Researcher: This site on the hemerythrin-like domain-containing protein from Clostridium poses a mixed chemical problem: a largely helical surface where acidic side chains lie among amides, basic residues and hydrophobic patches. The binder is an antibody Fv, with its heavy chain (HC) and light chain (LC) each numbered sequentially.

The target: MLGLFTDRLLICVDKIDEQHIKLFNAIEQFREACNDRDWDEVIRVFNFLKVYFENHFKDEEEYMVKYMYSGYEEHKAEHNLFLRKIYAFDSVLKMNYISITKIMEMNEFFTENFVMHLSEVDSKLGVFLNDKL

The starting binder: VH: QVQLQQWGAGLLKPSETLSLTCAVYGGSLGGYSWSWIRQPPGKGLEWIGEIKHTGRTKYNPSLKSRVTMSVDTSKNQFSLKVSSVTAADTAVYFCARLDIYQGYLDVWGKGTTVTVSS VL: QSVLTQPPSASGTPGQRVSISCSGSSSKFRGYLVWWYQQLPGTAPKLLIFFNKIRPSGVPDRFSGSKSGTSASLAISGLRSEDEADYYCAARLSLGSGMVFGTGTKVTVL

The predicted pose of the binder on its target:
């Protein structure tokens, strides 16, 4: 289960940290909407997440290119895998009904994969960028 | 631009119920949380609670037994009731919009002074 | 305990740096994010800082925030007469609860 964002997840790059916190908050709002069975809000928050992850990953990749981060290709591949899963969920949400099993899959994906990406992938970028910024 | 306009009775006797309403102009209720905050004379801010357009609420635990919030989506309004008021409930009451992603109160009403006579 | 404690007052002369602390009584405060609001006399509060240290657009860069351990801080550098106001920190202290405001600090410009 996703908890409150804590200082341990900060990478100390202000723009990226702001985006990470907003994504955490949106994932919590997604979970709350699912628990409330507020399907209009589920769709609204999912659409926010989809667009925000696209922009967030683009911003991270721009930092990587600007500062010539050697891990760029591997990190971008992680972003592409993440987005591919989001787009698959997007197709499911366009249907006339919402599967509880699929909703549970979406919640688990956001919680586990985003936190893993922050702690294991973005943390390396953060160390590199703090040496350049 | 989203604007909040608030109103309600400003003078109450002890044991009465405080009732305030906040209307939202220039935006819809969905996608945000809607808050009430109060400030007793010469004192600090106290968060009372928040409500979503679905009616989901969160209340300050110290006030929860006396507080009820509601939403009227057809009028684009949300409301606060505080039962069994005492002089301690004398305050300026603000309604405000919570940006649920950034976690801050980004649009505020101008405040309504509520006085509970002794 | 869900109390955010601030000094009741702080003061400085124009141009000086003034710092305002915000501390939580619970060890859980160590990991929580902090917001700061400014309240000019007779007005509703205005956001100054969110997520510990981020300034929204339109807030002067002489306002800065930080957080370390169980304490957060707002600093006002280059103090000006228009900074005379009440300042409140805020936080969410648990899942399922709302916002908690600090006790407030009145800043006086001497």
């Amino acid at each position: 289960m996703l908890g409150l964002f804590t200082d341990r997840l900060l990478i100390c790059v202000d723009k990226i940290d702001e985006q990470h916190i907003k994504l955490f908050n949106a994932i919590e709002q997604f979970r709350e909407a699912c628990n409330d069975r507020d399907w209009d809000e589920v769709i609204r928050v999912f659409n926010f997440l989809k667009v925000y992850f696209e922009n967030h990953f683009k911003d991270e990749e721009e930092y990587m290119v600007k500062y010539m981060y050697s891990g760029y290709e591997e990190h971008k591949a992680e972003h592409n895998l993440f987005l591919r899963k989001i787009y698959a969920f997007d197709s499911v949400l366009k249907m006339n009904y919402i599967s509880i099993t699929k909703i549970m899959e979406m919640n688990e994906f956001f919680t586990e994969n985003f936190v893993m990406h922050l702690s294991e992938v973005d943390s390396k970028l953060g160390v590199f960028l703090n040496d350049k910024l | 631009q989203v604007q909040l306009q608030q109103w309600g009775a400003g003078l109450l006797k002890p044991s009465e119920t405080l009732s305030l309403t906040c209307a939202v102009y220039g935006g819809s209720l969905g996608g945000y949380s809607w808050s009430w905050i109060r400030q007793p004379p010469g004192k600090g801010l106290e968060w009372i609670g928040e409500i979503k357009h679905t009616g989901r609420t969160k209340y300050n635990p110290s006030l929860k037994s006396r507080v009820t919030m509601s939403v009227d989506t057809s009028k684009n309004q949300f409301s606060l009731k505080v039962s069994s008021v005492t002089a301690a409930d004398t305050a300026v009451y603000f309604c405000a919009r919570l940006d649920i992603y950034q976690g801050y109160l980004d649009v505020w009403g101008k405040g309504t002074t509520v006085t509970v006579s002794s | 305990q869900s109390v955010l404690t601030q000094p009741p007052s702080a003061s400085g002369t124009p141009g000086q740096r003034v710092s305002i602390s915000c501390s939580g009584s619970s060890s859980k405060f160590r990991g929580y994010l902090v917001w700061w609001y400014q309240q000019l006399p007779g007005t509703a509060p205005k956001l100054l800082i969110f997520f510990n240290k981020i300034r929204p657009s339109g807030v002067p860069d002489r306002f800065s925030g930080s957080k370390s351990g169980t304490s957060a801080s707002l600093a006002i550098s280059g103090l000006r007469s228009e900074d005379e106001a009440d300042y409140y920190c805020a936080a969410r202290l648990s899942l399922g609860s709302g916002m908690v405001f600090g006790t407030g600090t009145k800043v006086t410009v001497l």

Modeller: All structures and binding changes here come from a prediction model's view of each interface, not from measurement. Each variant is compared with its parent, the best design so far.

Researcher: Evaluate LC G31P: better binder, worse binder, or equivalent?

Modeller: A far worse binder, by prediction. LC Gly31 in CDR-L1 only grazes target Phe5, Thr6 and Asp7, yet proline leaves no reliable pose. The loop may need a backbone shape that glycine allows. The parent stays.

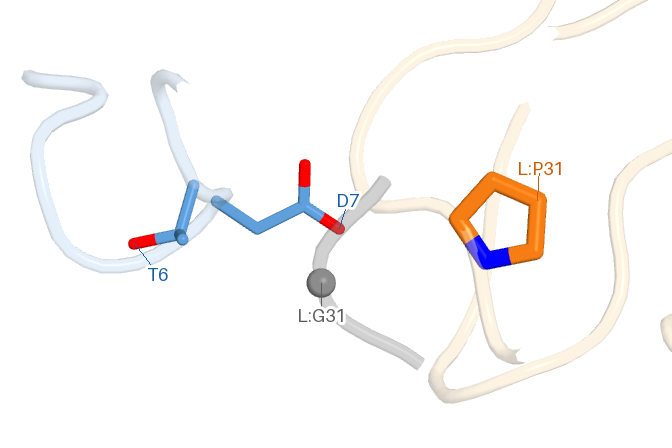
LC G31P laid onto the parent's pose near target Thr6 and Asp7, with the old residue gray, the new orange and the target's blue. Dashes in these pictures mark polar contacts in a single prediction; the description keeps to bonds found in a majority of the models.

Researcher: Is binding diminished in the HC Q102D variant?

Modeller: No, it is predicted to be enhanced, and this becomes the parent. HC Gln102 in CDR-H3 rests against target Lys22. Aspartate keeps that contact and adds a salt bridge, which in this setting seems to outweigh the nearby negative charge of target Glu18.

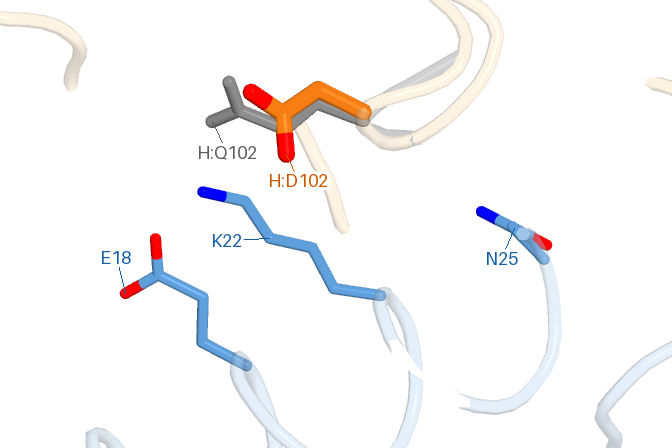
HC Q102D with target Glu18, Lys22 and Asn25.

Researcher: If the HC K52R variant were made, would it lose grip?

Modeller: Yes, its predicted grip would loosen greatly, so lysine stays. HC Lys52 in CDR-H2 hydrogen-bonds to target Gln29 and pairs with target Glu32. Arginine keeps the hydrogen bond but pairs with target Glu41 instead, suggesting that where the charge sits matters.

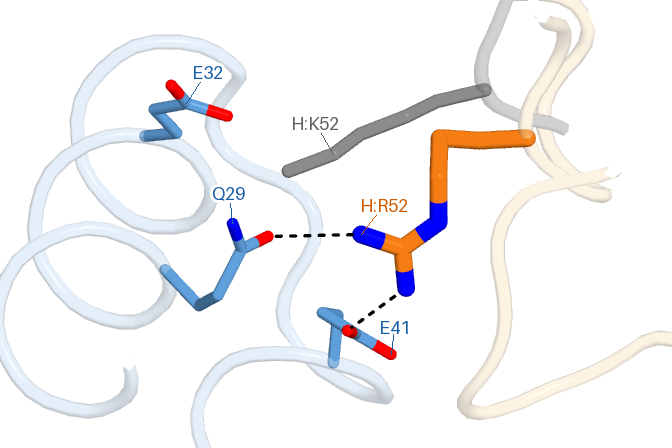
HC K52R with target Gln29, Glu32 and Glu41.

Researcher: What does LC Y32M do to affinity?

Modeller: Nothing meaningful; predicted affinity holds steady, and the parent stays. LC Tyr32 in CDR-L1 lies against target Leu4, while methionine finds no lasting contact. That ring contact appears dispensable.

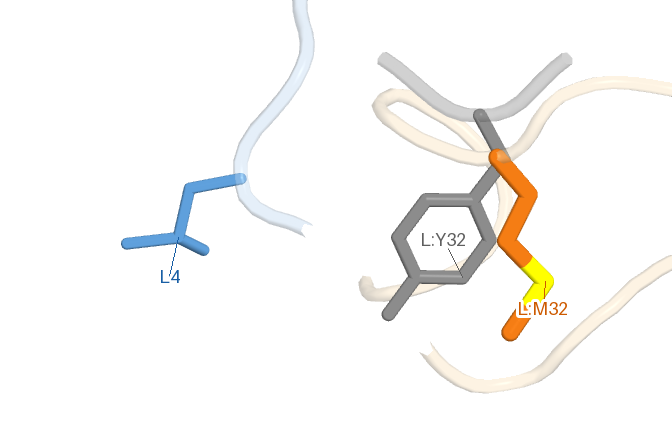
LC Y32M with target Leu4.

Researcher: Is this binder improved by HC T54S?

Modeller: It appears so in the predictions, and serine is carried forward. HC Thr54 in CDR-H2 presses on target Asp38, whereas serine, a methyl group smaller, only brushes target Asp36 and Asp38. The contacts alone don't explain the gain.

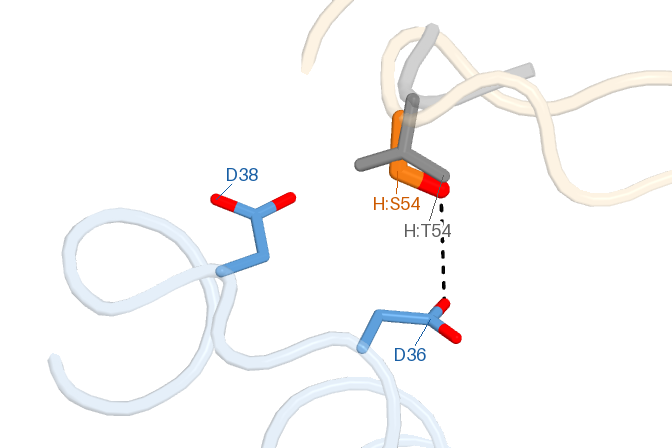
HC T54S with target Asp36 and Asp38.

Researcher: How about HC H53R + HC S54Y + LC L95N: better, worse, or equivalent?

Modeller: Predicted worse, so none is kept. HC His53 hydrogen-bonds to target Asp38; arginine forms a salt bridge there but approaches the positive target Arg44. HC Tyr54 leans on target Asp38 more than serine does. In CDR-L3, LC Leu95 sits against target Glu28, while asparagine merely skims target Met1. LC Lys67 gains a salt bridge to target Asp7. Repulsion or lost packing could be responsible, but the effects can't be separated.

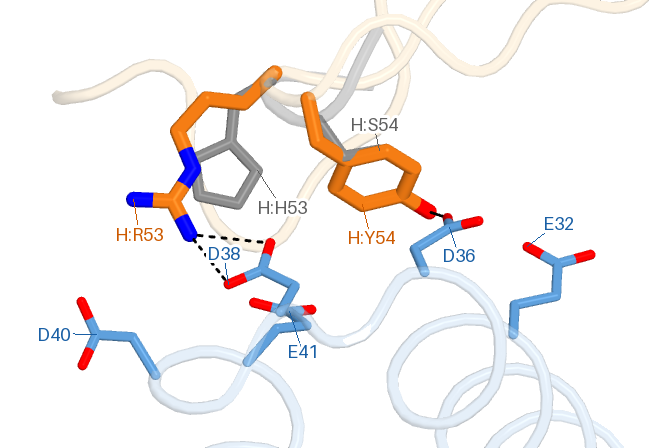
HC H53R + HC S54Y with target Glu32, Asp36, Asp38, Asp40 and Glu41.

Researcher: Is binding diminished with HC Y101W + HC D102F + LC G31D?

Modeller: Yes, predicted binding falls steeply, and the parent stays. In the parent, HC Tyr101 in CDR-H3 contacts target Lys22, Ala26 and Phe48, HC Asp102 pairs with target Lys22, and LC Gly31 has no stable partner. The variant can't be placed with confidence. Added bulk, lost charge pairing and a less flexible loop are all possible causes.

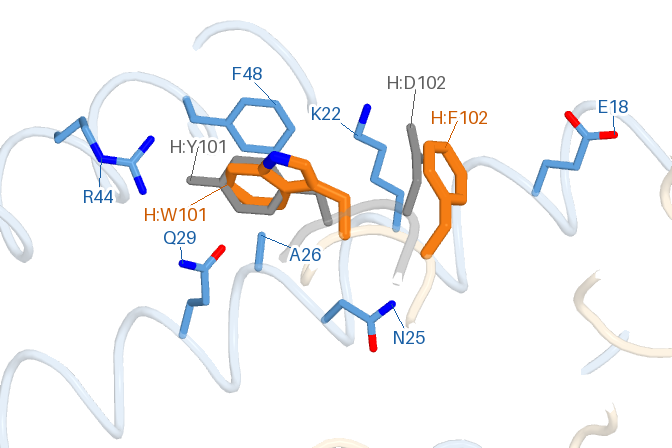
HC Y101W + HC D102F with target residues including Lys22, Asn25, Ala26 and Phe48.

Researcher: Would an LC R92Q variant lose grip on the target?

Modeller: No, its modelled grip stays about the same. Neither side chain at this CDR-L3 position touches the target consistently, which probably explains why the charge matters so little. The replacement isn't kept.

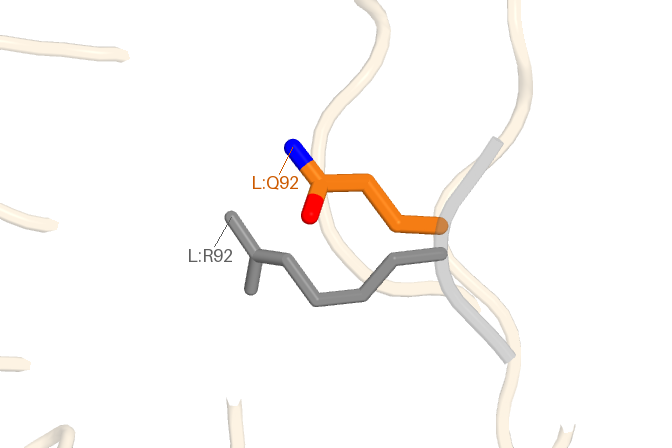
LC R92Q, with no target residue near enough to draw.

Researcher: What does HC D102Q + HC G103L + LC Y32I do to affinity?

Modeller: It raises predicted affinity, and this becomes the parent. HC Gln102 gives up the salt bridge but still lies along target Lys22. HC Leu103 packs against target Asn25 and LC Ile32 grazes target Phe5, where neither predecessor holds a contact. Elsewhere, LC Gly31 gains a backbone-to-backbone hydrogen bond with target Asp7, and LC Phe51 meets target Lys22 as HC Tyr101 leaves it. The interface seems to resettle, and this comparison credits no single replacement.

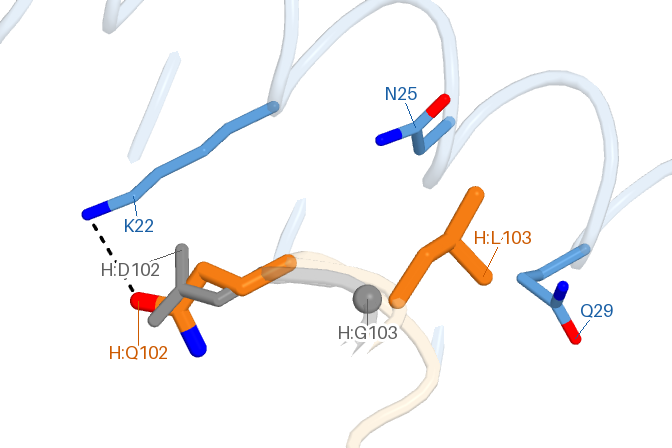
HC D102Q + HC G103L with target Lys22, Asn25 and Gln29.

Researcher: Is the binder improved by HC G30D?

Modeller: It appears not; predicted binding hardly changes, so glycine stays. HC Gly30 in CDR-H1 lightly touches target Glu41 and Arg44. Aspartate forms a salt bridge with that arginine, but neighbouring HC Gly31 loses its backbone hydrogen bond to target Glu41. The two effects may cancel.

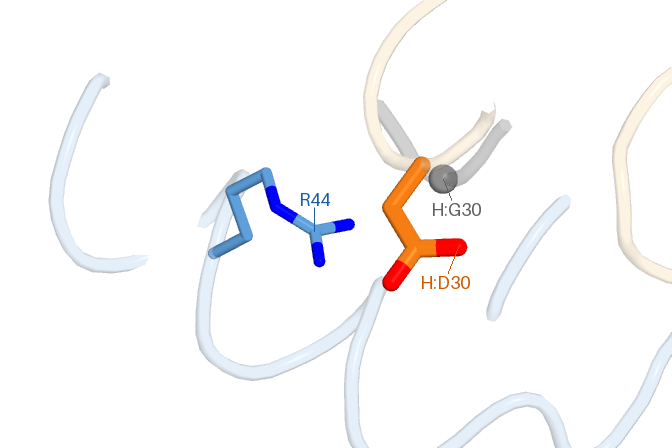
HC G30D with target Arg44.

Researcher: Evaluate HC Q102D on this parent: better, worse, or equivalent?

Modeller: Far worse in the prediction, so glutamine stays. HC Gln102 rests on target Lys22, but aspartate now makes no salt bridge and only brushes target Gln29. HC Ile100 gains a backbone hydrogen bond to target Gln29, and HC Tyr101 returns to target Lys22. The same replacement helps the starting design, so the changed surroundings, perhaps the adjacent HC Leu103, seem to alter where aspartate can sit.

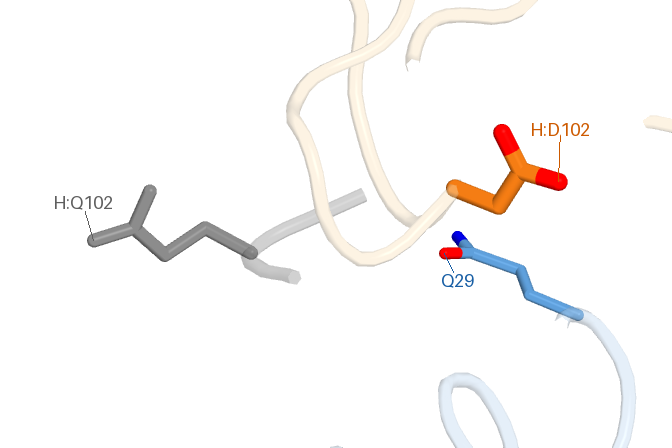
HC Q102D near target Gln29, with the parent laid onto the variant's pose.

Researcher: Is binding diminished in HC L103K + LC F50Y + LC F51M?

Modeller: Yes, computed binding is diminished, and the parent stays. HC Lys103 keeps leucine's contact with target Asn25 and pairs with target Glu28. In the framework, LC Tyr50 turns a faint touch on target Glu18 into packing and a hydrogen bond. In CDR-L2, LC Met51 retains target Glu18 and Ile21 but loses phenylalanine's contact with target Lys22. HC Lys58 also loses its salt bridge to target Glu32. The losses may outweigh the new polar contacts, though no one replacement can be blamed.

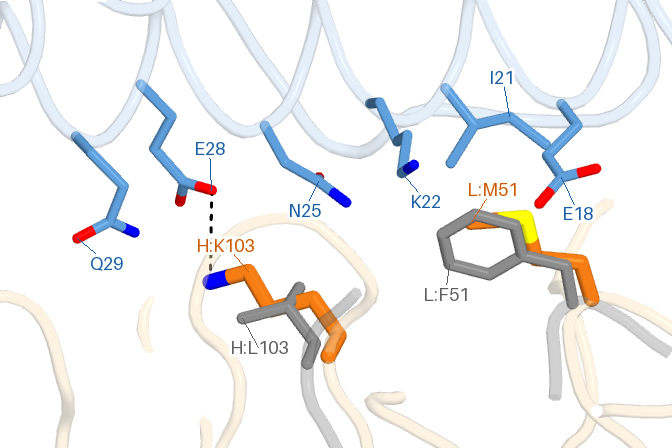
LC F51M + HC L103K with target residues including Glu18, Ile21, Lys22, Asn25 and Glu28.

Researcher: If HC Y101W were made alone, would the binder lose grip?

Modeller: Yes, its grip is expected to loosen sharply, so tyrosine stays. HC Tyr101 nestles against target Ala26 and Phe48, with a backbone hydrogen bond to target Asn25. Tryptophan keeps these and reaches target Val45, while HC Ile100 gains a backbone hydrogen bond to target Asn25. However, HC Gly31 and LC Gly31 both lose their backbone hydrogen bonds, and LC Leu95 trades target Gly3 for target Phe24 and Asn25. The larger ring plausibly shifts the whole binder.

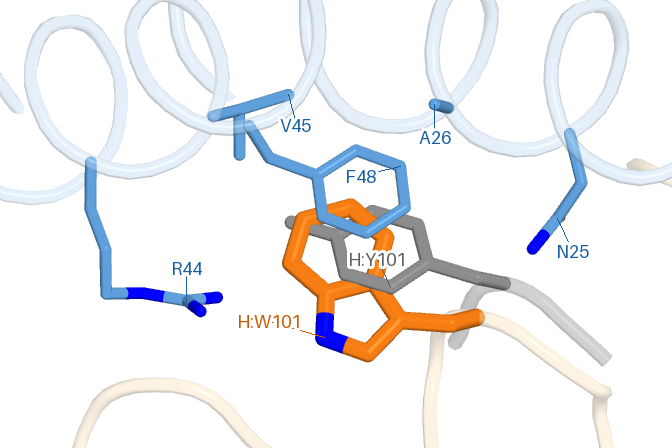
HC Y101W with target Asn25, Ala26, Arg44, Val45 and Phe48.

Researcher: What does HC Y101A do to affinity?

Modeller: It lowers predicted affinity greatly and isn't kept. No dependable pose emerges. Alanine presumably can't fill the space that tyrosine occupies against target Ala26 and Phe48.

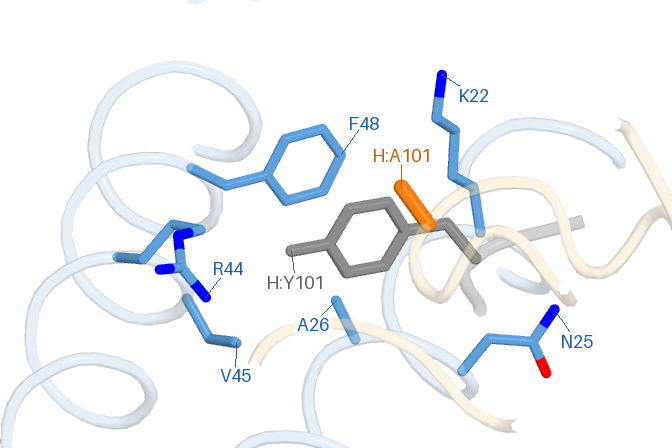
HC Y101A with target residues including Asn25, Ala26 and Phe48.

Researcher: Is the binder improved by HC Y101K?

Modeller: It appears not; modelled binding worsens severely, and the parent stays. The pose is again uncertain. Lysine has length, but a flexible, charged chain is probably a poor substitute for a flat ring on that hydrophobic patch.

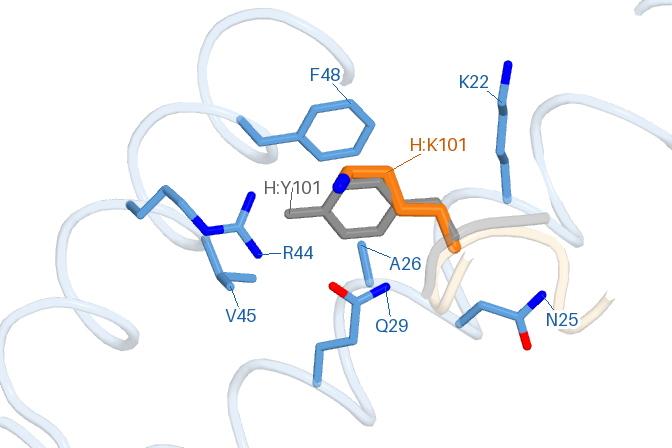
HC Y101K with target residues including Lys22, Ala26, Arg44 and Phe48.

Researcher: And LC L95I: better binder, worse binder, or equivalent?

Modeller: Equivalent, as predicted, so leucine stays. LC Leu95 lies against target Met1 and Gly3, and isoleucine adds target Leu4 without evident benefit. The target's N-terminal stretch seems to accept either branched shape.

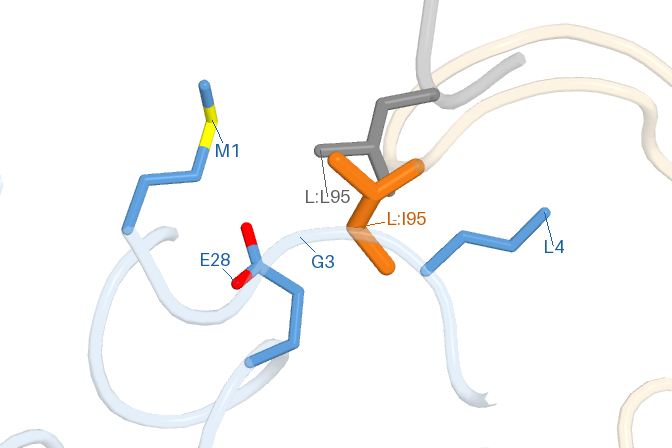
LC L95I with target Met1, Gly3, Leu4 and Glu28.

Researcher: Is binding diminished by HC S54Y alone?

Modeller: No, predicted binding is about the same, and serine stays. HC Ser54 skims target Asp36 and Asp38. Tyrosine packs against both and target Glu41, and hydrogen-bonds to target Asp36, but HC Gly31 loses its bond to target Glu41, possibly offsetting the gain. Small size alone therefore doesn't seem to explain serine's advantage over threonine.

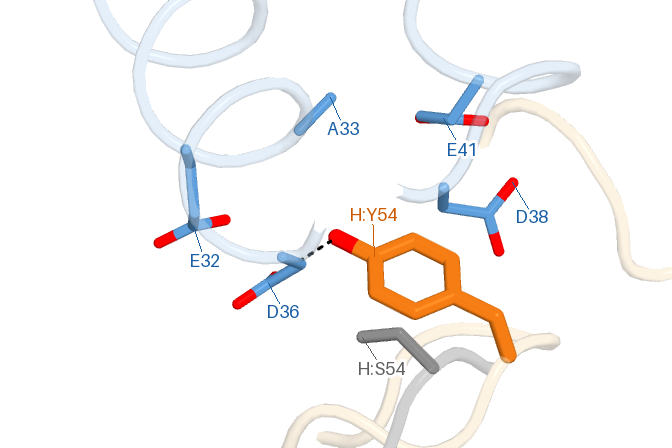
HC S54Y with target Glu32, Ala33, Asp36, Asp38 and Glu41.

Researcher: Which design is best overall?

Modeller: The one carrying HC T54S + HC G103L + LC Y32I relative to the start. It is predicted to bind far better than the starting design, with a confidently modelled interface.

Its sequence: VH: QVQLQQWGAGLLKPSETLSLTCAVYGGSLGGYSWSWIRQPPGKGLEWIGEIKHSGRTKYNPSLKSRVTMSVDTSKNQFSLKVSSVTAADTAVYFCARLDIYQLYLDVWGKGTTVTVSS VL: QSVLTQPPSASGTPGQRVSISCSGSSSKFRGILVWWYQQLPGTAPKLLIFFNKIRPSGVPDRFSGSKSGTSASLAISGLRSEDEADYYCAARLSLGSGMVFGTGTKVTVL

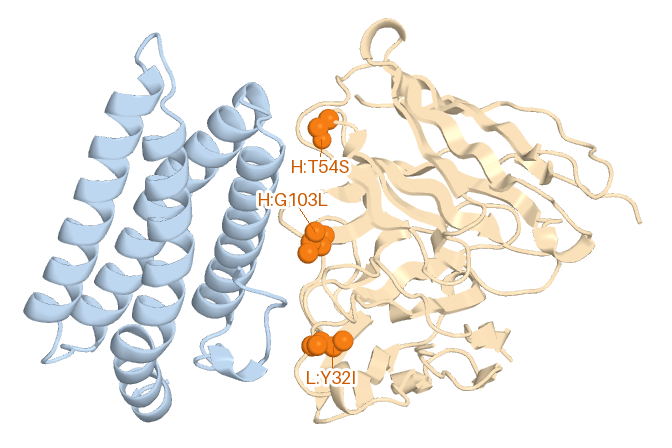
The final complex, with the target pale blue, the binder pale orange and side chains that differ from the start as orange spheres.

Researcher: What does this target want from a binder?

Modeller: At the centre, the predictions favor HC Tyr101 against target Ala26 and Phe48, flanked by HC Ile100 on target Gln29, HC Gln102 on target Lys22 and HC Leu103 on target Asn25. The leucine's own contribution is never isolated.

Around that core, positive side chains meet the acids: HC Lys52 and Lys58 pair with target Glu32, HC Arg56 with target Asp36, and LC Lys53 with target Asp14. Hydrophobic LC Leu33, Phe51 and Ile54 together cover target Phe5, Glu18, Ile21 and Lys22, and glycine at position 31 of each chain supplies a backbone hydrogen bond. Several of these roles rest on modelled contacts alone.

The predictions allow latitude at LC 32 and LC 92, leucine or isoleucine at LC 95, and serine or tyrosine at HC 54. They disfavor tryptophan, alanine or lysine at HC 101, arginine at HC 52, proline at LC 31, and aspartate at HC 102 in the final design's setting. Overall, they favor preserving the contacts spread across both chains over adding a local one at their expense.